User: The target is a DUF3501 family protein from a Poribacteria bacterium, possibly just one domain of it: MEILTRDDLMTYAEYEVARPEVRRAIIAMKRDRIVEVGSNSTWHFENRDIMRYQILEMIRCEAMTEPKAIDGELGAYNPLIPLTNEISVTLMFEYELREEREKYLPLLVDIDEHVFLRIGDTDPIRAVFDAGQITPDKVSSVQYVKFHLTDEQTELLRTEGTVLRAIVTHPHYNTQAVLGENVRRAIQDDPV

My starting design is a 64-residue minibinder: RIVVTRERIEQLSGPRRDALVRAADENARQGSNKGELTKDQVLETVKAAFGLEMALIMVVKLFR

The two are predicted to dock like this:
């Protein structure tokens, strides 16, 4: 999967015209890319098109025209695009009430050691978290993670019927979810 | 990074900047810091005013 360049974007004026169609396509795509994992988390599988959309939304809401500003957006969002043998996930811990977030998020310290994706019967893959997302005393509700697959795991991911599992083993958040075949199909080409 | 500074927030424009500046000023008034916002504070502030989708987009912009 190639990272984005300015040539992959459009002007603010062009995006205003295209936006309804782009949003419709992204909404449809995301139906198979958001997975509930336990009662209080979702995994959002990211791809190039979703990052392009987010850049276009930023260009629109900030009325960006300057090439240097647009390059800044590319630099912020390109790291979330899955590359060779990678799956990219935005992990959300979802507690609606502030008091719940204040109570439960601090319990998830060291969560970065407890998040896995399992592809078929191969060994679970531990998520690699962006540096600085976790402090000794609190965890942000939104985390950016990568799963680095072997060539075998990438081939299995692309095989119809391979069972995928999202696994969290934290003492304060211990759960698994079997991902549907629709999700496997949606993400099978995310690894390059 | 864990927090975004008032200076970084002021480089934005429009209503999103204004909402974040107000949240940063409230943190400073409470004495907790010099007007910095955590990722979750940005998420909460932008979500309340502009919806979750925009909040997630802004968090990437400000914390990646």
């Amino acid at each position: 999967m190639e990272i984005l360049t300015r040539d992959d974007l459009m002007t603010y004026a062009e995006y205003e015209v295209a936006r309804p169609e782009v949003r419709r396509a992204i909404i449809a795509m995301k139906r198979d890319r958001i997975v509930e994992v336990g009662s209080n988390s979702t995994w959002h599988f990211e791809n190039r098109d979703i990052m392009r959309y987010q850049i276009l939304e930023m260009i629109r809401c900030e009325a960006m025209t300057e090439p240097k500003a647009i390059d800044g957006e590319l630099g912020a969002y390109n790291p979330l695009i899955p590359l060779t043998n990678e799956i990219s996930v935005t992990l959300m811990f979802e507690y609606e009430l502030r008091e719940e977030r204040e109570k439960y998020l601090p319990l998830l310290v060291d969560i970065d050691e407890h998040v896995f994706l399992r592809i078929g019967d191969t060994d679970p893959i531990r998520a690699v978290f962006d540096a600085g997302q976790i402090t000794p005393d609190k965890v942000s509700s939104v985390q950016y993670v990568k799963f680095h697959l072997t060539d075998e795991q990438t081939e299995l991911l692309r095989t119809e019927g391979t069972v995928l599992r999202a696994i969290v083993t934290h003492p304060h958040y211990n759960t698994q979810a079997v991902l549907g075949e629709n999700v496997r199909r949606a993400i099978q080409d995310d690894p390059v | 990074r864990i927090v975004v500074t008032r200076e970084r927030i002021e480089q934005l424009s429009g209503p999103r900047r204004d909402a974040l500046v107000r949240a940063a000023d409230e943190n400073a008034r409470q004495g907790s810091n010099k007007g910095e916002l955590t990722k979750d504070q940005v998420l909460e502030t932008v979500k309340a005013a502009f919806g979750l989708e925009m909040a997630l987009i802004m968090v990437v912009k400000l914390f990646r």

What is the site like?

Reply: It combines target helices bearing Tyr53, Met58, Glu62 and Tyr77, strands bearing Met92, Val142 and Tyr144, and loop residues including Gln133 and Ser141. All structures and binding outcomes here are computed rather than measured.

User: Is L43F+M58V something I'd regret ordering?

Reply: Probably; predicted binding gets worse. Binder Phe43 keeps leucine's contact with target Val142 and adds Met92, but the shorter Val58 only grazes target Met58. That lost packing may outweigh the gain, though neither substitution is tested alone. The start remains the working design.

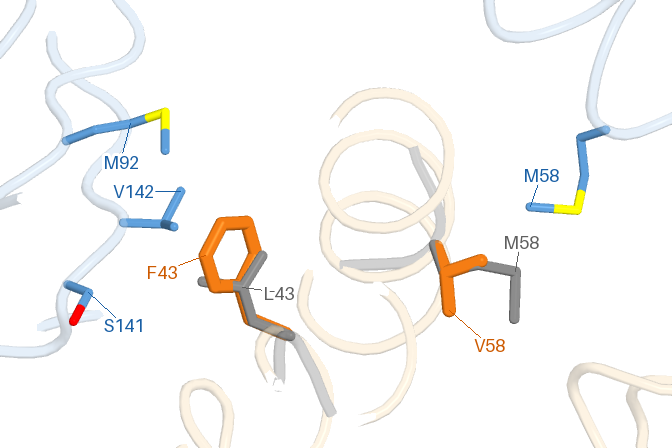
L43F+M58V near target Met58, Met92 and Val142, with old side chains gray, new ones orange and target residues blue. These views use one predicted model apiece and draw its polar contacts as dashes; only those that persist from model to model count as bonds in the text.

User: Is the D40Y+I57F variant a stronger binder?

Reply: No, it is predicted to be far weaker and is dropped. Binder Asp40 normally hydrogen-bonds to target Ser141, while Ile57, in helix 4, nestles against target Gln54, Glu57, Met58 and Tyr77. The aromatic replacements may be too bulky, but the variant has no reliable modelled placement to show it.

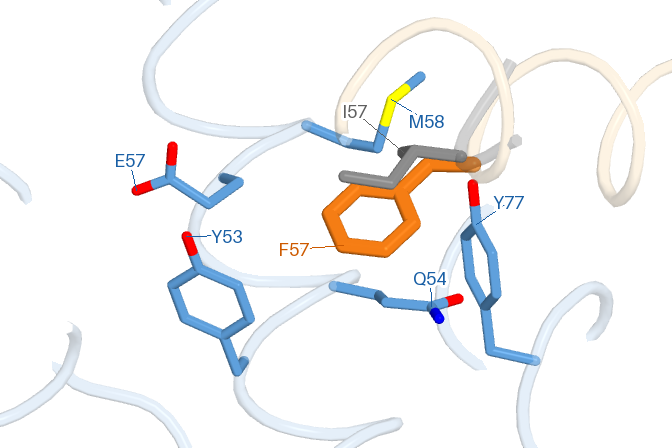
I57F with target Gln54, Glu57, Met58 and Tyr77.

User: Indicate whether S32G+A49E raises, lowers or preserves binding.

Reply: It raises predicted binding and becomes the working design. Neither binder position, 32 in a loop or 49 in helix 3, touches the target consistently before or after, so contacts don't explain the gain.

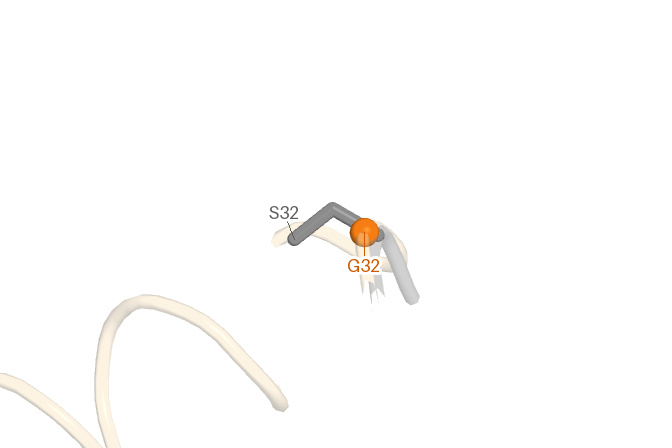
S32G, with no target residue close enough to draw.

User: If we make E53D, do we lose affinity?

Reply: No, predicted affinity is kept. In binder helix 4, the shorter aspartate retains the hydrogen bond to target Tyr53. It loses packing there and the salt bridge to target Arg23, but also escapes the like charge of target Glu57, perhaps an even trade. Glu53 stays.

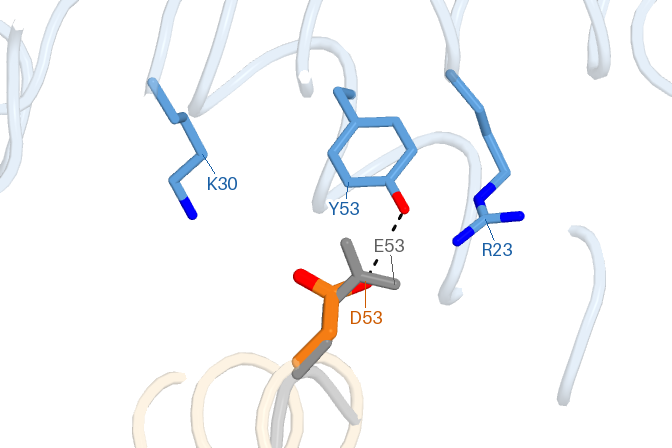
E53D with target Arg23 and Tyr53.

User: Explain what I57D does to binding.

Reply: It severely impairs predicted binding. Binder Asp57 still meets target Met58 and Tyr77 but loses Gln54 and Glu57, and brings a negative charge near target Glu73. Binder Ser13 and Arg16 also lose hydrogen bonds. This spot seems to favor a hydrophobic side chain, so Ile57 stays.

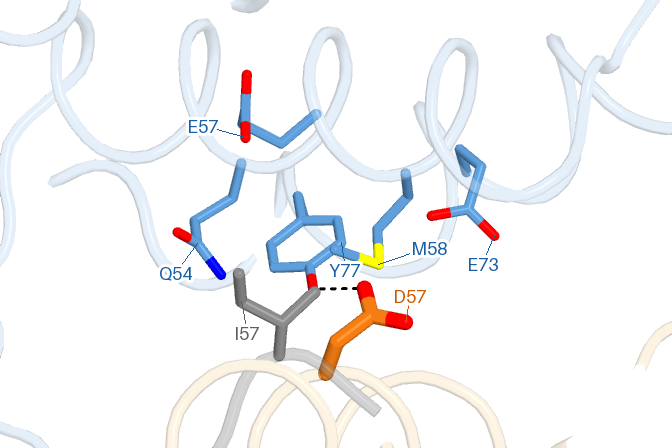
I57D with target Met58, Glu73 and Tyr77.

User: Would I regret ordering D40A+E44W?

Reply: Probably; modelled binding gets much worse, so it is discarded. In binder helix 3, Ala40 cannot make aspartate's hydrogen bonds to target Ser141. Trp44 rests against target Glu96 and Arg101 but gives up the Arg101 salt bridge. Either polar loss could be responsible, and a new salt bridge from binder Lys47 to target Glu96 doesn't compensate.

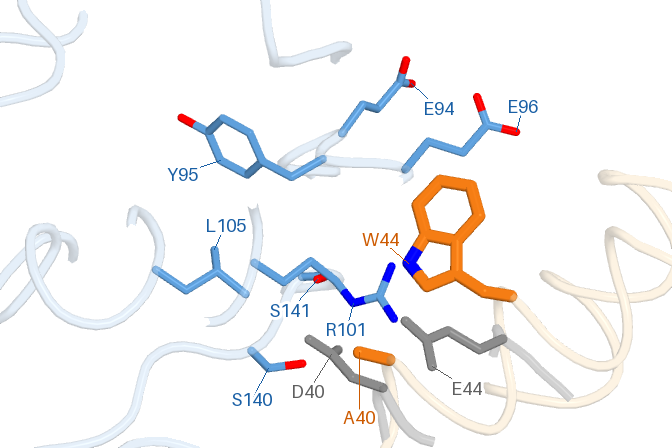
D40A+E44W with target Glu96, Arg101 and Ser141.

User: Does A28G+I57A make a stronger binder?

Reply: No, a far weaker one in the prediction, and it is dropped. Binder Ala57 keeps target Tyr77 but no longer reaches Gln54, Glu57 or Met58, presumably leaving a gap. Binder position 28 has no steady target contact either way, though glycine could also loosen helix 2.

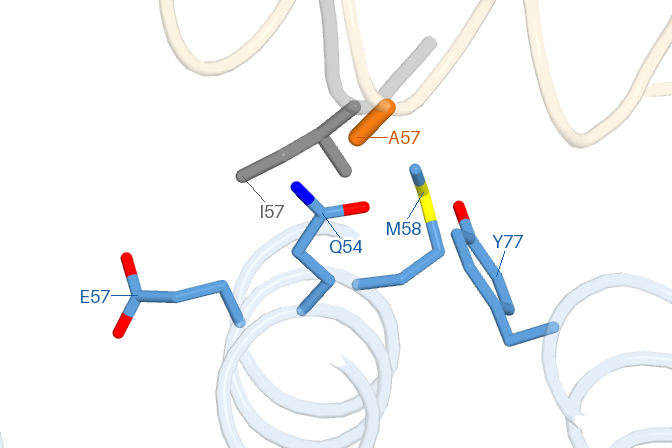
I57A with target Gln54, Glu57, Met58 and Tyr77.

User: Does R16P+G31N raise, lower or preserve binding?

Reply: It raises computed binding, and both substitutions enter the working design. Binder Pro16 loses arginine's hydrogen bond to the target Cys61 backbone but still leans on that residue, and binder Gly14 gains a backbone hydrogen bond to target Glu62. Proline may steady the neighboring loop. Binder position 31 stays off the interface, yet its contribution can't be excluded.

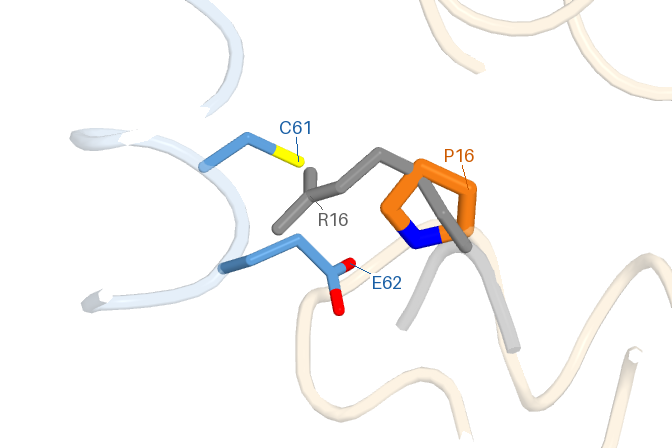
R16P with target Cys61 and Glu62.

User: If we make E53D at this step, do we lose affinity?

Reply: No, expected affinity holds. Binder Asp53 now reproduces glutamate's contacts with target Arg23 and Tyr53, along with its closeness to Glu57. With nothing gained, the working design is unchanged.

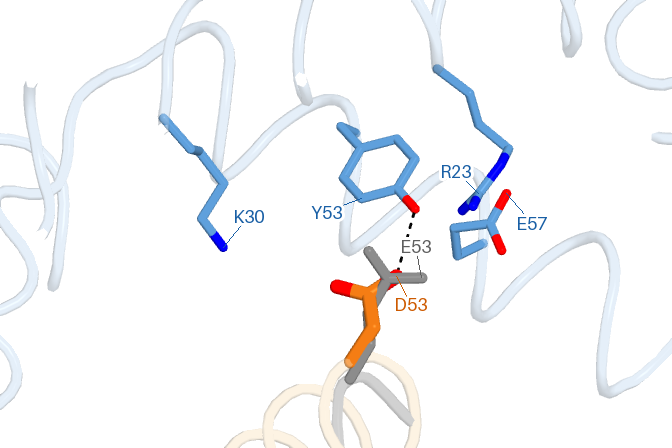
E53D with target Arg23, Tyr53 and Glu57.

User: Explain what K39V+V60Q does.

Reply: It impairs predicted binding and is set aside. In binder helix 3, Val39 still touches target Ser140 and Val142 but cannot make lysine's hydrogen bond to the Val142 backbone. Binder Gln60 keeps target Tyr77, Leu80 and Tyr144 as neighbors and gains a backbone hydrogen bond to Tyr144, but puts a polar group in a largely hydrophobic patch. Either change could be costly.

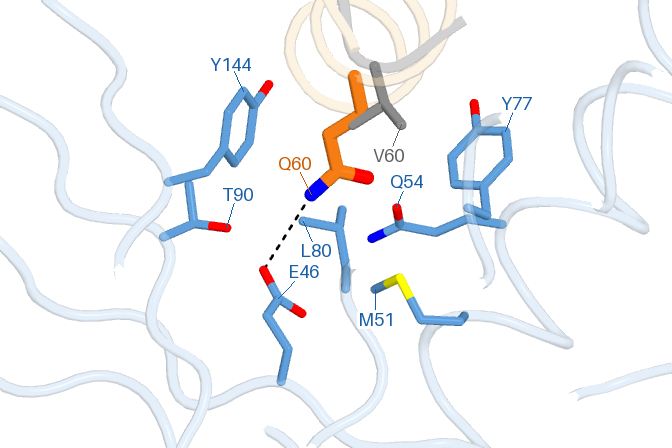
V60Q with target Tyr77, Leu80 and Tyr144.

User: Is K39Q something I'd regret ordering?

Reply: No, it improves predicted binding and joins the working design. Binder Gln39 keeps lysine's contacts and adds hydrogen bonds to target Gln133 and the Ser141 backbone. An amide both donates and accepts hydrogen bonds, which probably suits these polar partners. Binder Arg1 also gains a backbone bond to target Gln133.

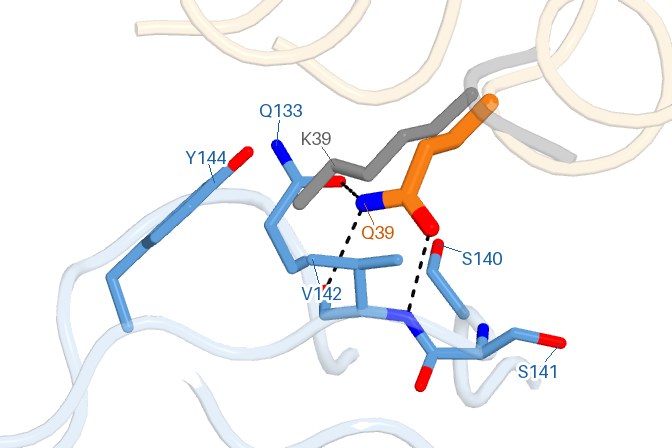
K39Q with target Gln133, Ser141 and Val142.

User: Is Q39K+K61R a stronger binder?

Reply: No, it is modelled as weaker, so the working design stands. Binder Lys39 forfeits the bonds to target Gln133 and Ser141. In helix 4, Arg61 matches lysine's packing on target Met58 and salt bridge to Glu73. Given the previous step, the reversal at 39 is the likelier cause.

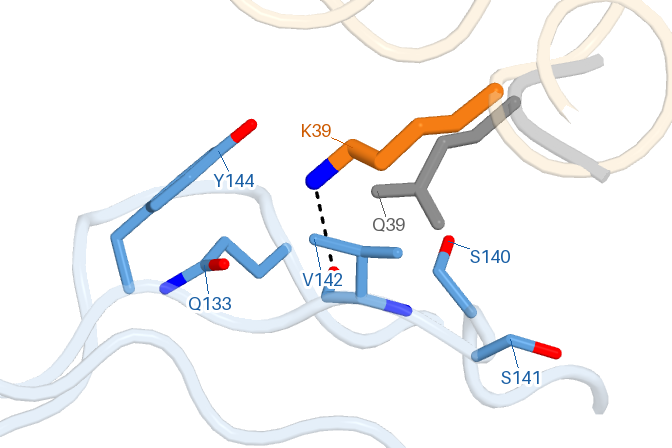
Q39K with target Gln133, Ser141 and Val142.

User: Indicate whether I2K+G14Y raises, lowers or preserves binding.

Reply: It lowers predicted binding sharply, and neither substitution is kept. Binder Lys2 holds target Thr135 but loses Gly132. Binder Tyr14 only brushes target Cys61 and Glu62, and the grip of binder Leu12, Ser13 and position 14 on Glu62 largely disappears. That loop may need glycine's flexibility, though the two effects can't be separated.

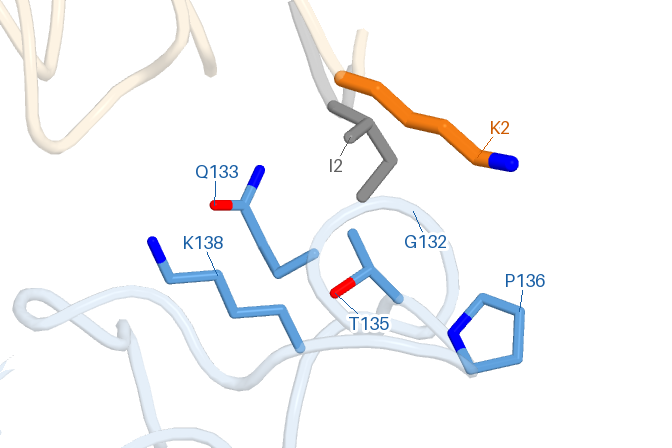
I2K with target Gly132, Gln133 and Thr135.

User: With Gln39 in place, does E53D cost affinity?

Reply: No, computed affinity is about the same. Binder Asp53 keeps target Tyr53 and remains near Glu57, but loses the Arg23 salt bridge, which therefore looks dispensable. Glu53 is retained.

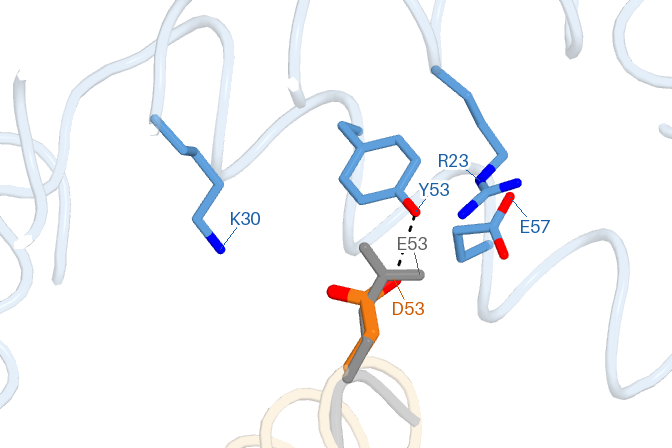
E53D with target Arg23, Tyr53 and Glu57.

User: Explain what R1A does to binding.

Reply: It leaves predicted binding essentially unchanged. The binder's first residue bonds to target Gln133 through its backbone, which alanine supplies equally well. Arg1 stays.

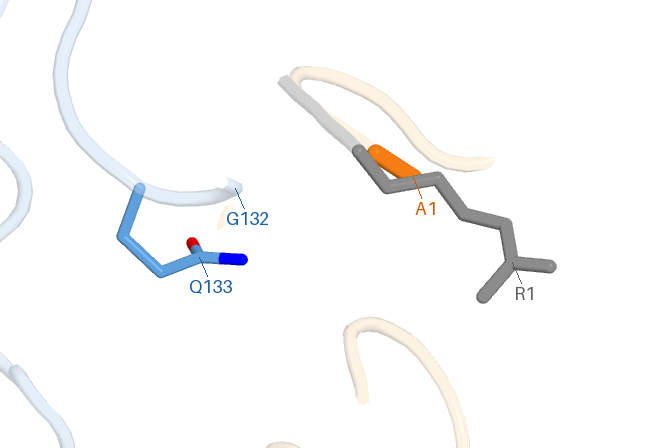
R1A with target Gly132 and Gln133.

User: Which design comes out best?

Reply: The one carrying R16P+G31N+S32G+K39Q+A49E, with a confidently modelled interface and predicted binding far better than the start's: RIVVTRERIEQLSGPPRDALVRAADENARQNGNKGELTQDQVLETVKAEFGLEMALIMVVKLFR

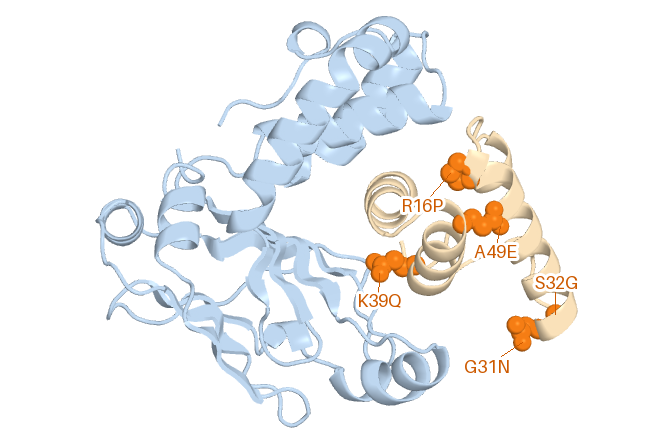
The final complex, target pale blue and binder pale orange, with side chains that differ from the start as orange spheres.

User: What does this target want from a binder?

Reply: The predictions favor a hydrophobic face on binder helix 4: Ile57 against target Tyr77, Met58 against target Met58, and Val60 against target Tyr77, Leu80 and Tyr144. Around it, binder Lys61 and Arg64 pair with target Glu73 and Asp130, while binder position 53 accepts either acid beside target Tyr53.

On helix 3, they favor Gln39 and Asp40 hydrogen-bonding around target Ser141, and Glu44 facing target Arg98 and Arg101. Binder Ser13 and Gly14 offer their backbones to target Glu62, with Pro16 on target Cys61.

The clearest things to avoid are aspartate at binder position 57 and a return to lysine at 39. Shrinking or enlarging Ile57, replacing Asp40, Glu44 or Gly14, and putting valine at 39 or 58 or glutamine at 60 also look unfavorable, though that evidence comes only from paired substitutions.